# Recognition of a DsrE family protein by a nanobody

The starting design was a 118-residue nanobody set against a DsrE family protein from Gammaproteobacteria. Every structure and binding effect described here is a computational prediction, not a measurement.

Target: MGETLHYHRILLVRARPGSDASLRGQRRVEAWRNEKARMLVFFHGEGVEHADGEPSTAWRRLAGWHGVSLAVCSGSWIRRHDQPPPEPFVLSSLVEFWNVAIDAREVACFGVADDG

Starting nanobody, numbered sequentially along the chain: QVQLVESGGGLVQPGGSLRLSCVDSRSLVDVSVSNWYRQAPGKERELVAALLLDGRALYADSVKGRFTISRDNAKNTVYLQMRDLKPEDTAVYYCNLRIFGHFRNGPWGQGTQVTVSS

Backbone model:
Amino acid sequence: MGETLHYHRILLVRARPGSDASLRGQRRVEAWRNEKARMLVFFHGEGVEHADGEPSTAWRRLAGWHGVSLAVCSGSWIRRHDQPPPEPFVLSSLVEFWNVAIDAREVACFGVADDG
Amino acid sequence: QVQLVESGGGLVQPGGSLRLSCVDSRSLVDVSVSNWYRQAPGKERELVAALLLDGRALYADSVKGRFTISRDNAKNTVYLQMRDLKPEDTAVYYCNLRIFGHFRNGPWGQGTQVTVSS
């Protein structure tokens, strides 16, 4: 049994870069940064595009600060890209996401449900 | 604390092959993703290969078709088979076995040096 990390604030981002939902998500992370809490931003569906190219710049800046971790759903990523995501985005799964989300103080979801 | 032993680096001629190994002597830690990273002088560290739990792998474009990541569960070992090596593959290579539920890579060890030179 390994050491369990607690992510107090978790953001699930399913909205594409530049959408209103994505901007609200970024503002939520900025608001949480004052709490010194471990945070996870998990990208799923169309949200994985935040890790590709220019859109990743703002998130990478946030991940340099205040214990922010960035993860992309591997299934969503592989359906869209043949290369791995750049640092500091890590490949993950919804199973891993829910394993830590069950104990989070707050989980916020931004985006549409249609990601087939 | 994960105990990893990296090996297999060295000096090789262009077009040559090397196999890097990463051994986890503890075998008790649930690994989410097995990774190989590299860092060339003056460049940012990059993920060159990732092996998912379901057996699918991803490769950086620069190594696709030449590198293969694999795992031998009986030996608790992750490999990076490198073929058709080029001078631009020269870098320190790092193994990273990301623990389930931990969403950051590192801390980083010393790695293993691969030098491709004529």

The nanobody's CDR3 lay across the target's N-terminal residues and the helix bearing E96, with F103 set among strand and helix side chains. CDR2 and the nearby framework covered target I78, P84 and L91. Below, mutated residues are the nanobody's, and the residues they touch are the target's.

## CDR3 and the face around target E96

The first step was F103Y. The phenylalanine had packed against Y7, L40, A71, V90, S92, E96 and V100, with a backbone hydrogen bond to Y7. The variant outperformed the start in silico and became the working design. Tyrosine kept those contacts and added hydrogen bonds to S92 and, through its backbone, S69. Its hydroxyl may suit a site that is hydrophobic but has a polar edge.

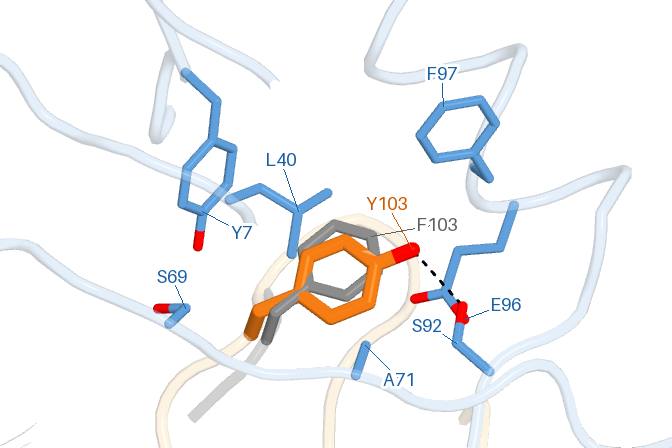
F103Y beside target Y7, L40, S69 and S92, with the old side chain gray, the new one orange and the target blue. Dashes in these pictures mark polar contacts in a single prediction; the description keeps to bonds found in a majority of the models.

Next came V33T+F100Y+Y103S. In CDR1, V33 had touched L91, while F100 lay on E96 and N99 and Y103 filled its site. The variant was expected to be a much weaker binder, and no reliable complex emerged. Loss of the ring at 103 was a plausible cause, though not an isolated one.

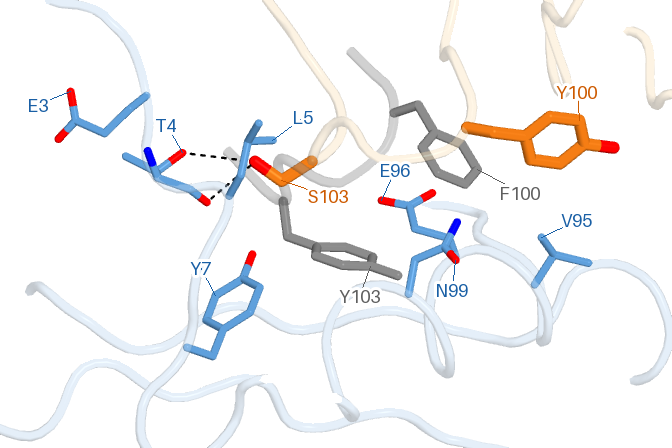
Y103S and F100Y near target L5, Y7, E96 and N99.

F100D alone replaced the ring resting on E96 and N99. It was expected to reduce affinity sharply. The aspartate sat close to E96, and nanobody Y103 lost both backbone hydrogen bonds. Repulsion between the two carboxylates probably unsettled the loop.

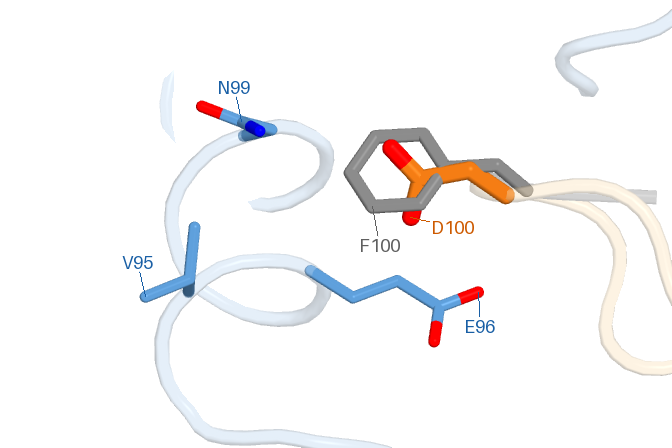
F100D with target V95, E96 and N99.

A50P+H102N changed a CDR2 alanine that grazed L91 and a CDR3 histidine that lay on L5. The pair was expected to enhance affinity and joined the working design. Proline packed on P84 and L91, asparagine kept L5 and hydrogen-bonded to the E3 backbone, and nanobody G101 formed a backbone bond with L5. Better hydrophobic filling or a better-anchored loop could have outweighed the few contacts lost.

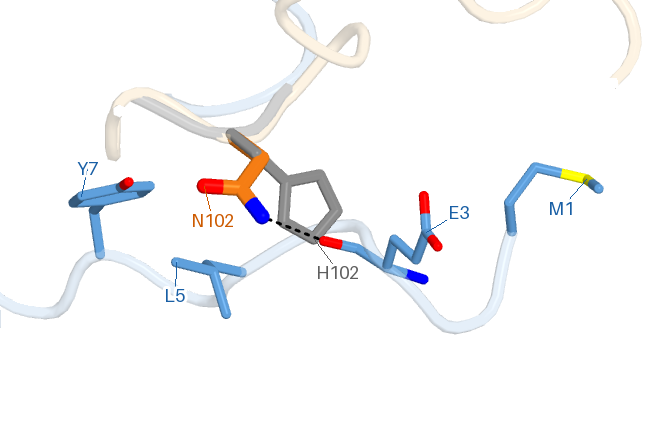
H102N beside target M1, E3, L5 and Y7.

## CDR2 and CDR3 on either side of target L91

In L52H+R98G+R104N, the leucine had packed on S74 and L91, and R104 had touched L5 near the like-charged R38. R98 had lain on V90, hydrogen-bonded to the L91 backbone and formed a salt bridge with E96. The variant underperformed badly in silico. The nanobody shifted, and although histidine bonded to S74, the salt bridge was gone, as was the bond from nanobody S32 to E96. Releasing E96 may have cost the most.

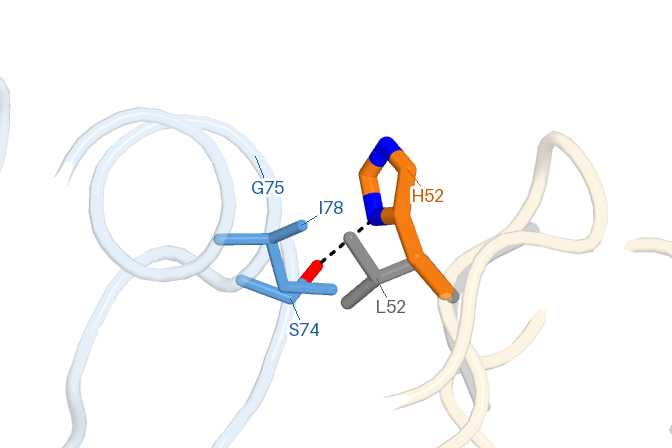
L52H with target S74, G75 and I78, the old binder laid onto the new pose.

Y59Q+N105K altered two peripheral residues: Y59 in CDR2 brushed D82, Q83 and P84, and N105 in CDR3 brushed E87 and V90. A much weaker binder was expected, with no dependable pose. Such faint contacts did not explain the result.

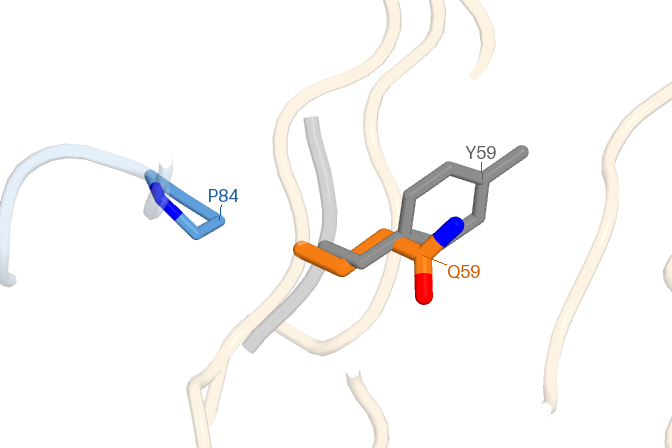
Y59Q near target P84, laid onto the earlier design's pose.

G101L put a side chain on a glycine whose backbone hydrogen-bonded to L5 and E96. The mutation was expected to reduce affinity. Leucine reached L40, F42, S92 and E96, but the pose moved and nanobody Y37, R98 and F100 each lost a packing contact. The added bulk apparently fitted only at the expense of the existing arrangement.

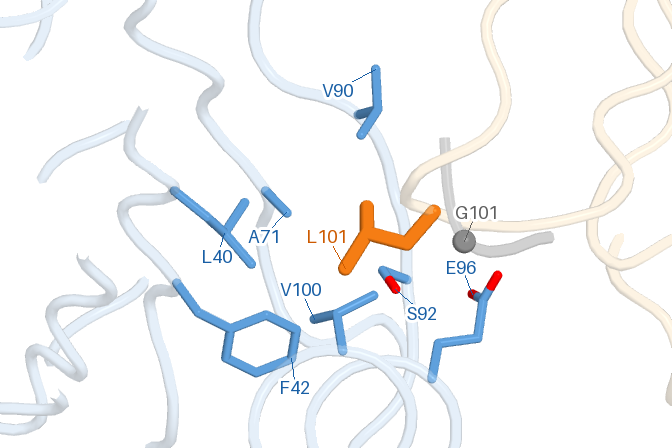
G101L among target L40, F42, S92 and E96.

G101N+Y103K changed that same glycine together with the tyrosine packed against Y7, L40 and A71. It fell far short of the working design in silico and gave no trustworthy pose. Crowding at 101 or a charge in the largely hydrophobic site at 103 could each have contributed.

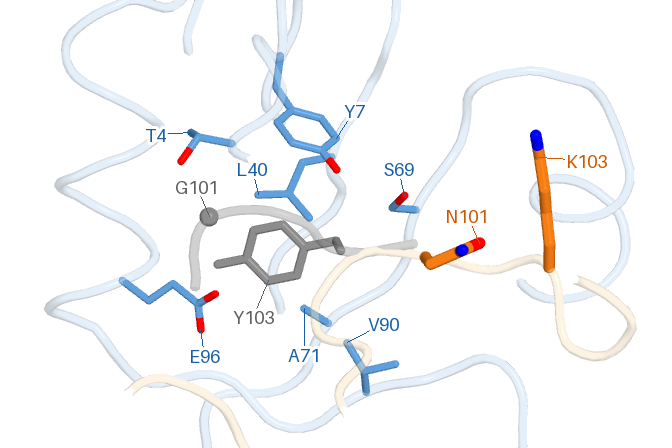
Y103K and G101N near target T4, Y7, L40 and E96, laid onto the earlier pose.

L58V+Y59R+G101Y shortened a leucine lying on I78, D82, Q83 and P84, replaced its lightly touching neighbor, and enlarged the backbone-bonded glycine. A large loss of affinity was expected, and the complex could not be modelled with confidence. The effects of the three mutations were inseparable.

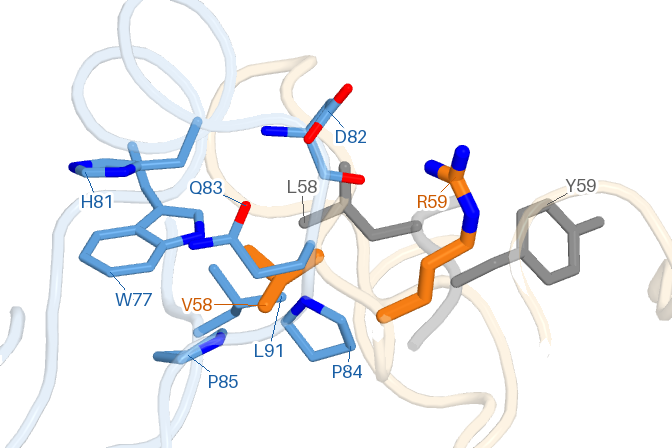
L58V and Y59R near target D82, Q83, P84 and L91, laid onto the earlier pose.

Y59W+R98Q+G101S involved the peripheral tyrosine, the arginine paired with E96 and the glycine bonded to L5 and E96. It underperformed in silico. Tryptophan still only brushed the target. Glutamine kept the L91 backbone bond without the salt bridge, and serine gained a bond to N99 but lost the one to L5. The new polar contacts seemingly did not repay those losses.

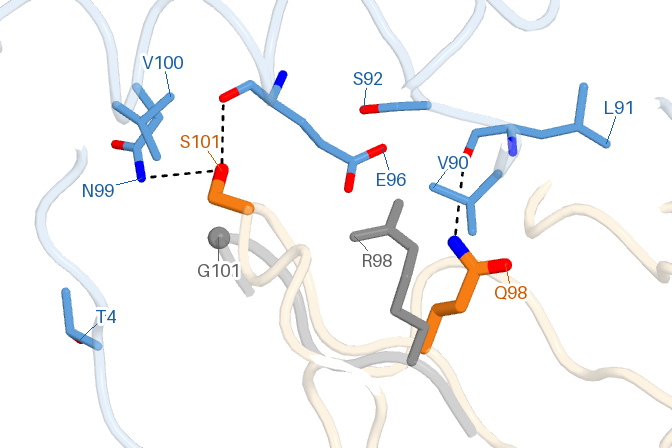
G101S and R98Q with target L91, S92, E96 and N99.

I99F+Y103F enlarged a CDR3 residue that skimmed E3 and E96 and removed the hydroxyl bonded to S92. Expected affinity was about unchanged, and the working design was retained. F99 remained marginal, while F103 kept most of the packing. The ring therefore seemed more important than the hydroxyl, although gains elsewhere, including a salt bridge from nanobody R45 to E87, may have masked a loss.

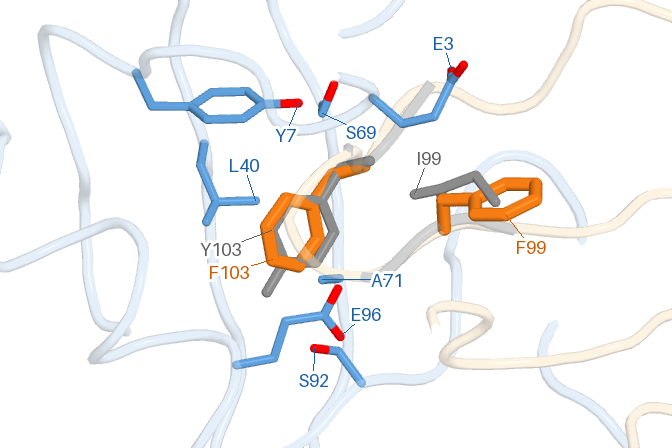
Y103F and I99F with target E3, Y7, L40 and S92.

Y59N by itself replaced the tyrosine at the fringe of D82, Q83 and P84. The variant was expected to be a far weaker binder. Asparagine touched those residues just as lightly, and nanobody Y37 lost a hydrogen bond to E87. The contacts explained little; the ring may support the nanobody's own structure, which would fit the milder decline of the tryptophan-containing variant.

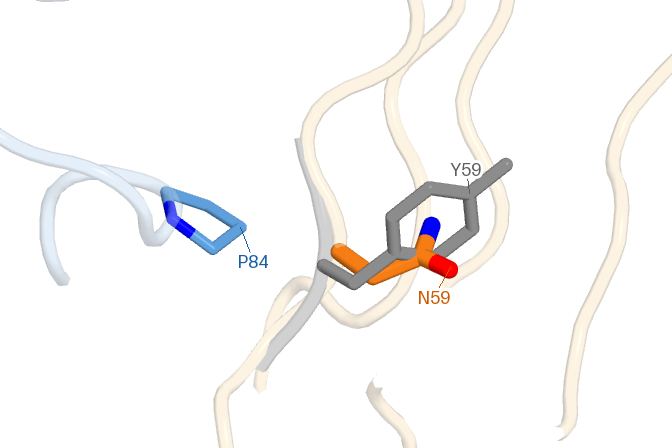
Y59N beside target P84.

## CDR1, CDR2 and CDR3 from target E3 to E96

S32A+Y103E removed a CDR1 hydrogen bond to E96 and exchanged the packed tyrosine for an acid. It was expected to reduce affinity greatly, and no credible pose was found. A carboxylate among hydrophobic residues and next to E96 was a likely liability, though the serine's loss may also have mattered.

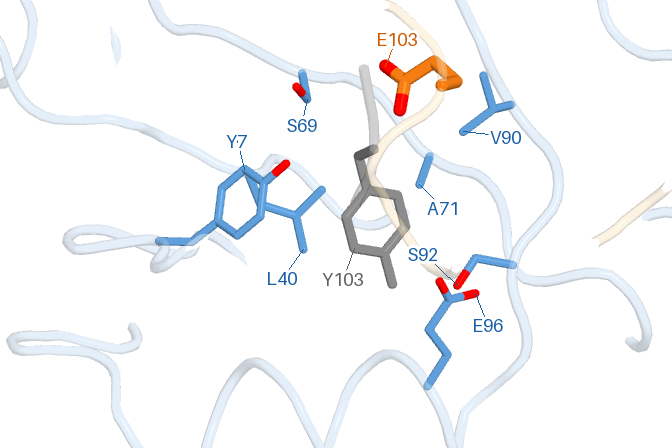
Y103E among target Y7, L40, S92 and E96, laid onto the earlier pose.

D30P+L53S+I99Y changed a CDR1 aspartate touching M1, a CDR2 leucine with no steady contact, and the isoleucine skimming E3 and E96. This variant outperformed the working design in silico and replaced it. Tyrosine packed on E3 and nanobody V33 regained L91, while P30 and S53 made no lasting contact. The added packing, a stiffer CDR1 or the removal of an acid near E3 might each have helped.

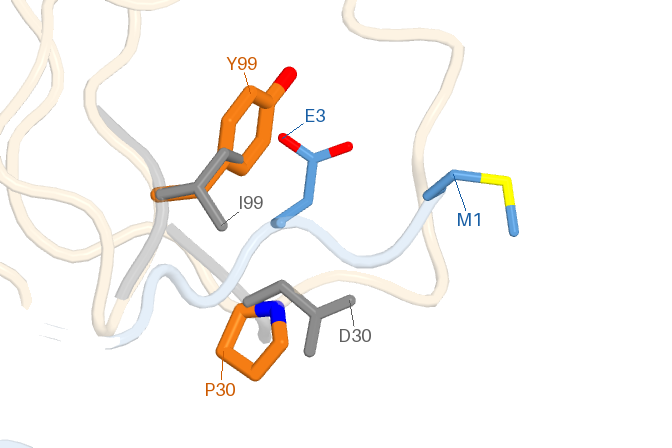
I99Y and D30P beside target M1 and E3.

L58Y enlarged the leucine spanning I78, D82, Q83 and P84. A weaker binder was expected. Tyrosine retained only I78, and the salt bridge from nanobody K64 to D82 was lost. The rigid ring probably followed this surface less well than leucine did.

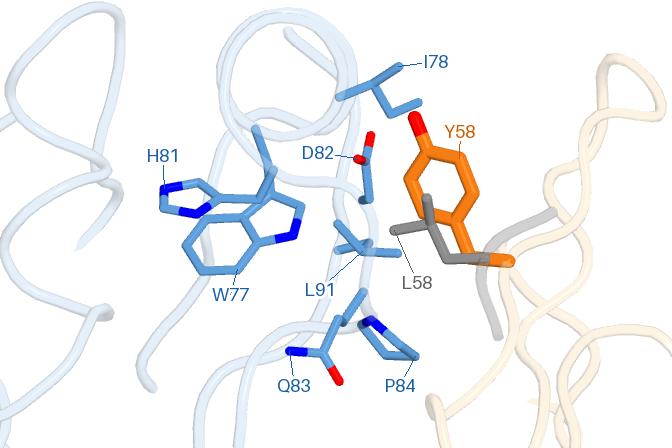
L58Y with target I78, D82, Q83 and P84.

R26V+R98N removed two salt bridges, one from CDR1 to E3 and the other from CDR3 to E96. The pair underperformed by a wide margin in silico. Valine made no steady contact, and asparagine only grazed V90 and L91. Short, neutral side chains presumably could not replace the reach and charge of arginine.

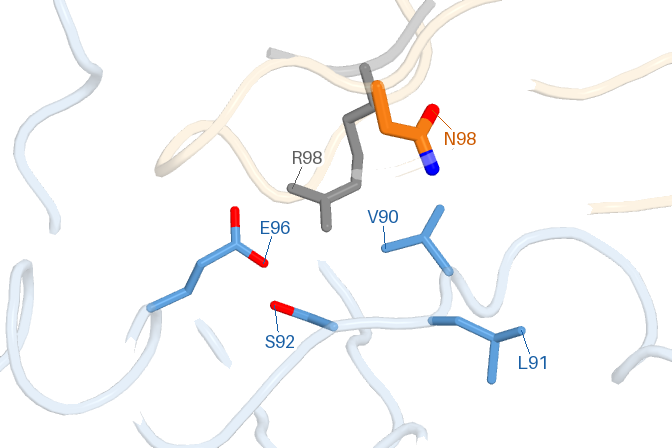
R98N near target V90, L91, S92 and E96.

N102L replaced the asparagine that packed on E3 and L5 and bonded to the E3 backbone. It performed about equally in silico and was not adopted. Leucine kept L5, and although the E3 bond and nanobody G101's bond to L5 disappeared, Y103 regained its backbone bond to S69. These changes may have roughly balanced.

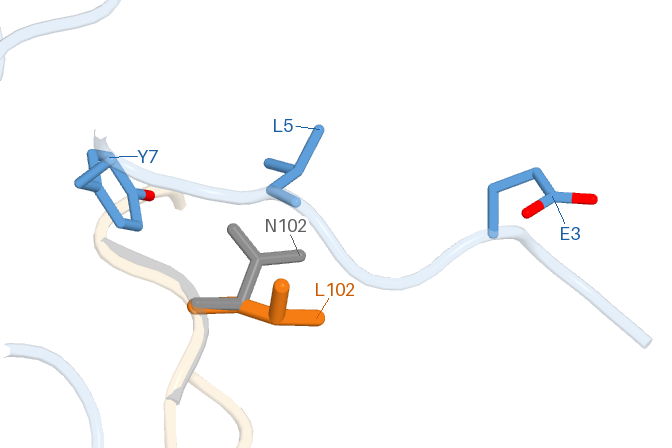
N102L beside target E3, L5 and Y7.

Y103N alone replaced the ring that contacted Y7, L40, A71, S92, E96 and V100. It was expected to make a much weaker binder. Asparagine touched only V100, and the hydrogen bonds to Y7 and S92 vanished. This isolated change supported the inference that the site needs a large aromatic group.

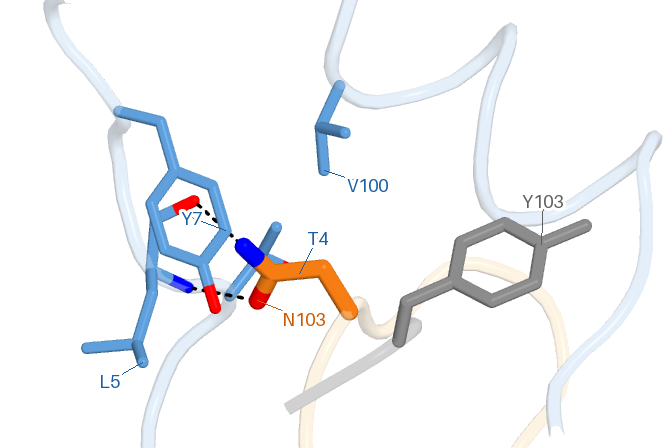
Y103N with target T4, L5, Y7 and V100, the old binder laid onto the new pose.

## The whole interface

The best design carried D30P+A50P+L53S+I99Y+H102N+F103Y. It far outperformed the start in silico, and its interface was predicted with confidence.

Final nanobody: QVQLVESGGGLVQPGGSLRLSCVDSRSLVPVSVSNWYRQAPGKERELVAPLLSDGRALYADSVKGRFTISRDNAKNTVYLQMRDLKPEDTAVYYCNLRYFGNYRNGPWGQGTQVTVSS

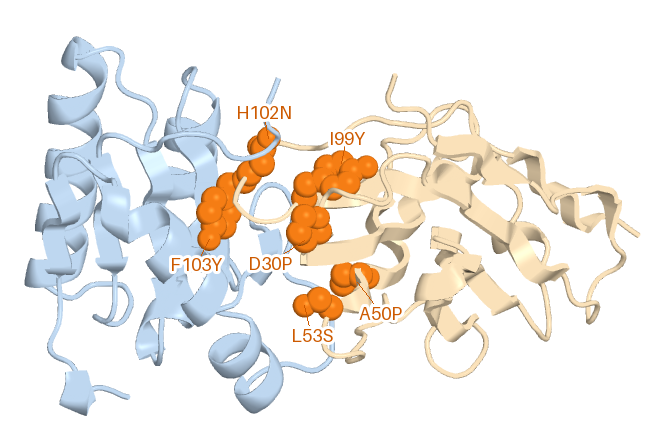
The final complex, with the target pale blue, the nanobody pale orange and the changed side chains as orange spheres.

The predictions favor an aromatic anchor at nanobody position 103, tyrosine or phenylalanine, against target Y7, L40 and A71. They favor glycine at 101, whose backbone meets L5 and E96, and phenylalanine over an acid at 100. Position 102 accepts asparagine or leucine against L5. Arginines at 98 and 26 complement the target's E96 and E3, although neither was tested alone.

In CDR2, the models favor leucine at 58 over target I78 and P84, and tyrosine at 59 despite its slight contact. P50 against P84 and L91, and Y99 against E3, belong to favored combinations. The predictions argue against acids near E96, small or charged residues at 103, added bulk at 101 or 58, and loss of the ring at 59.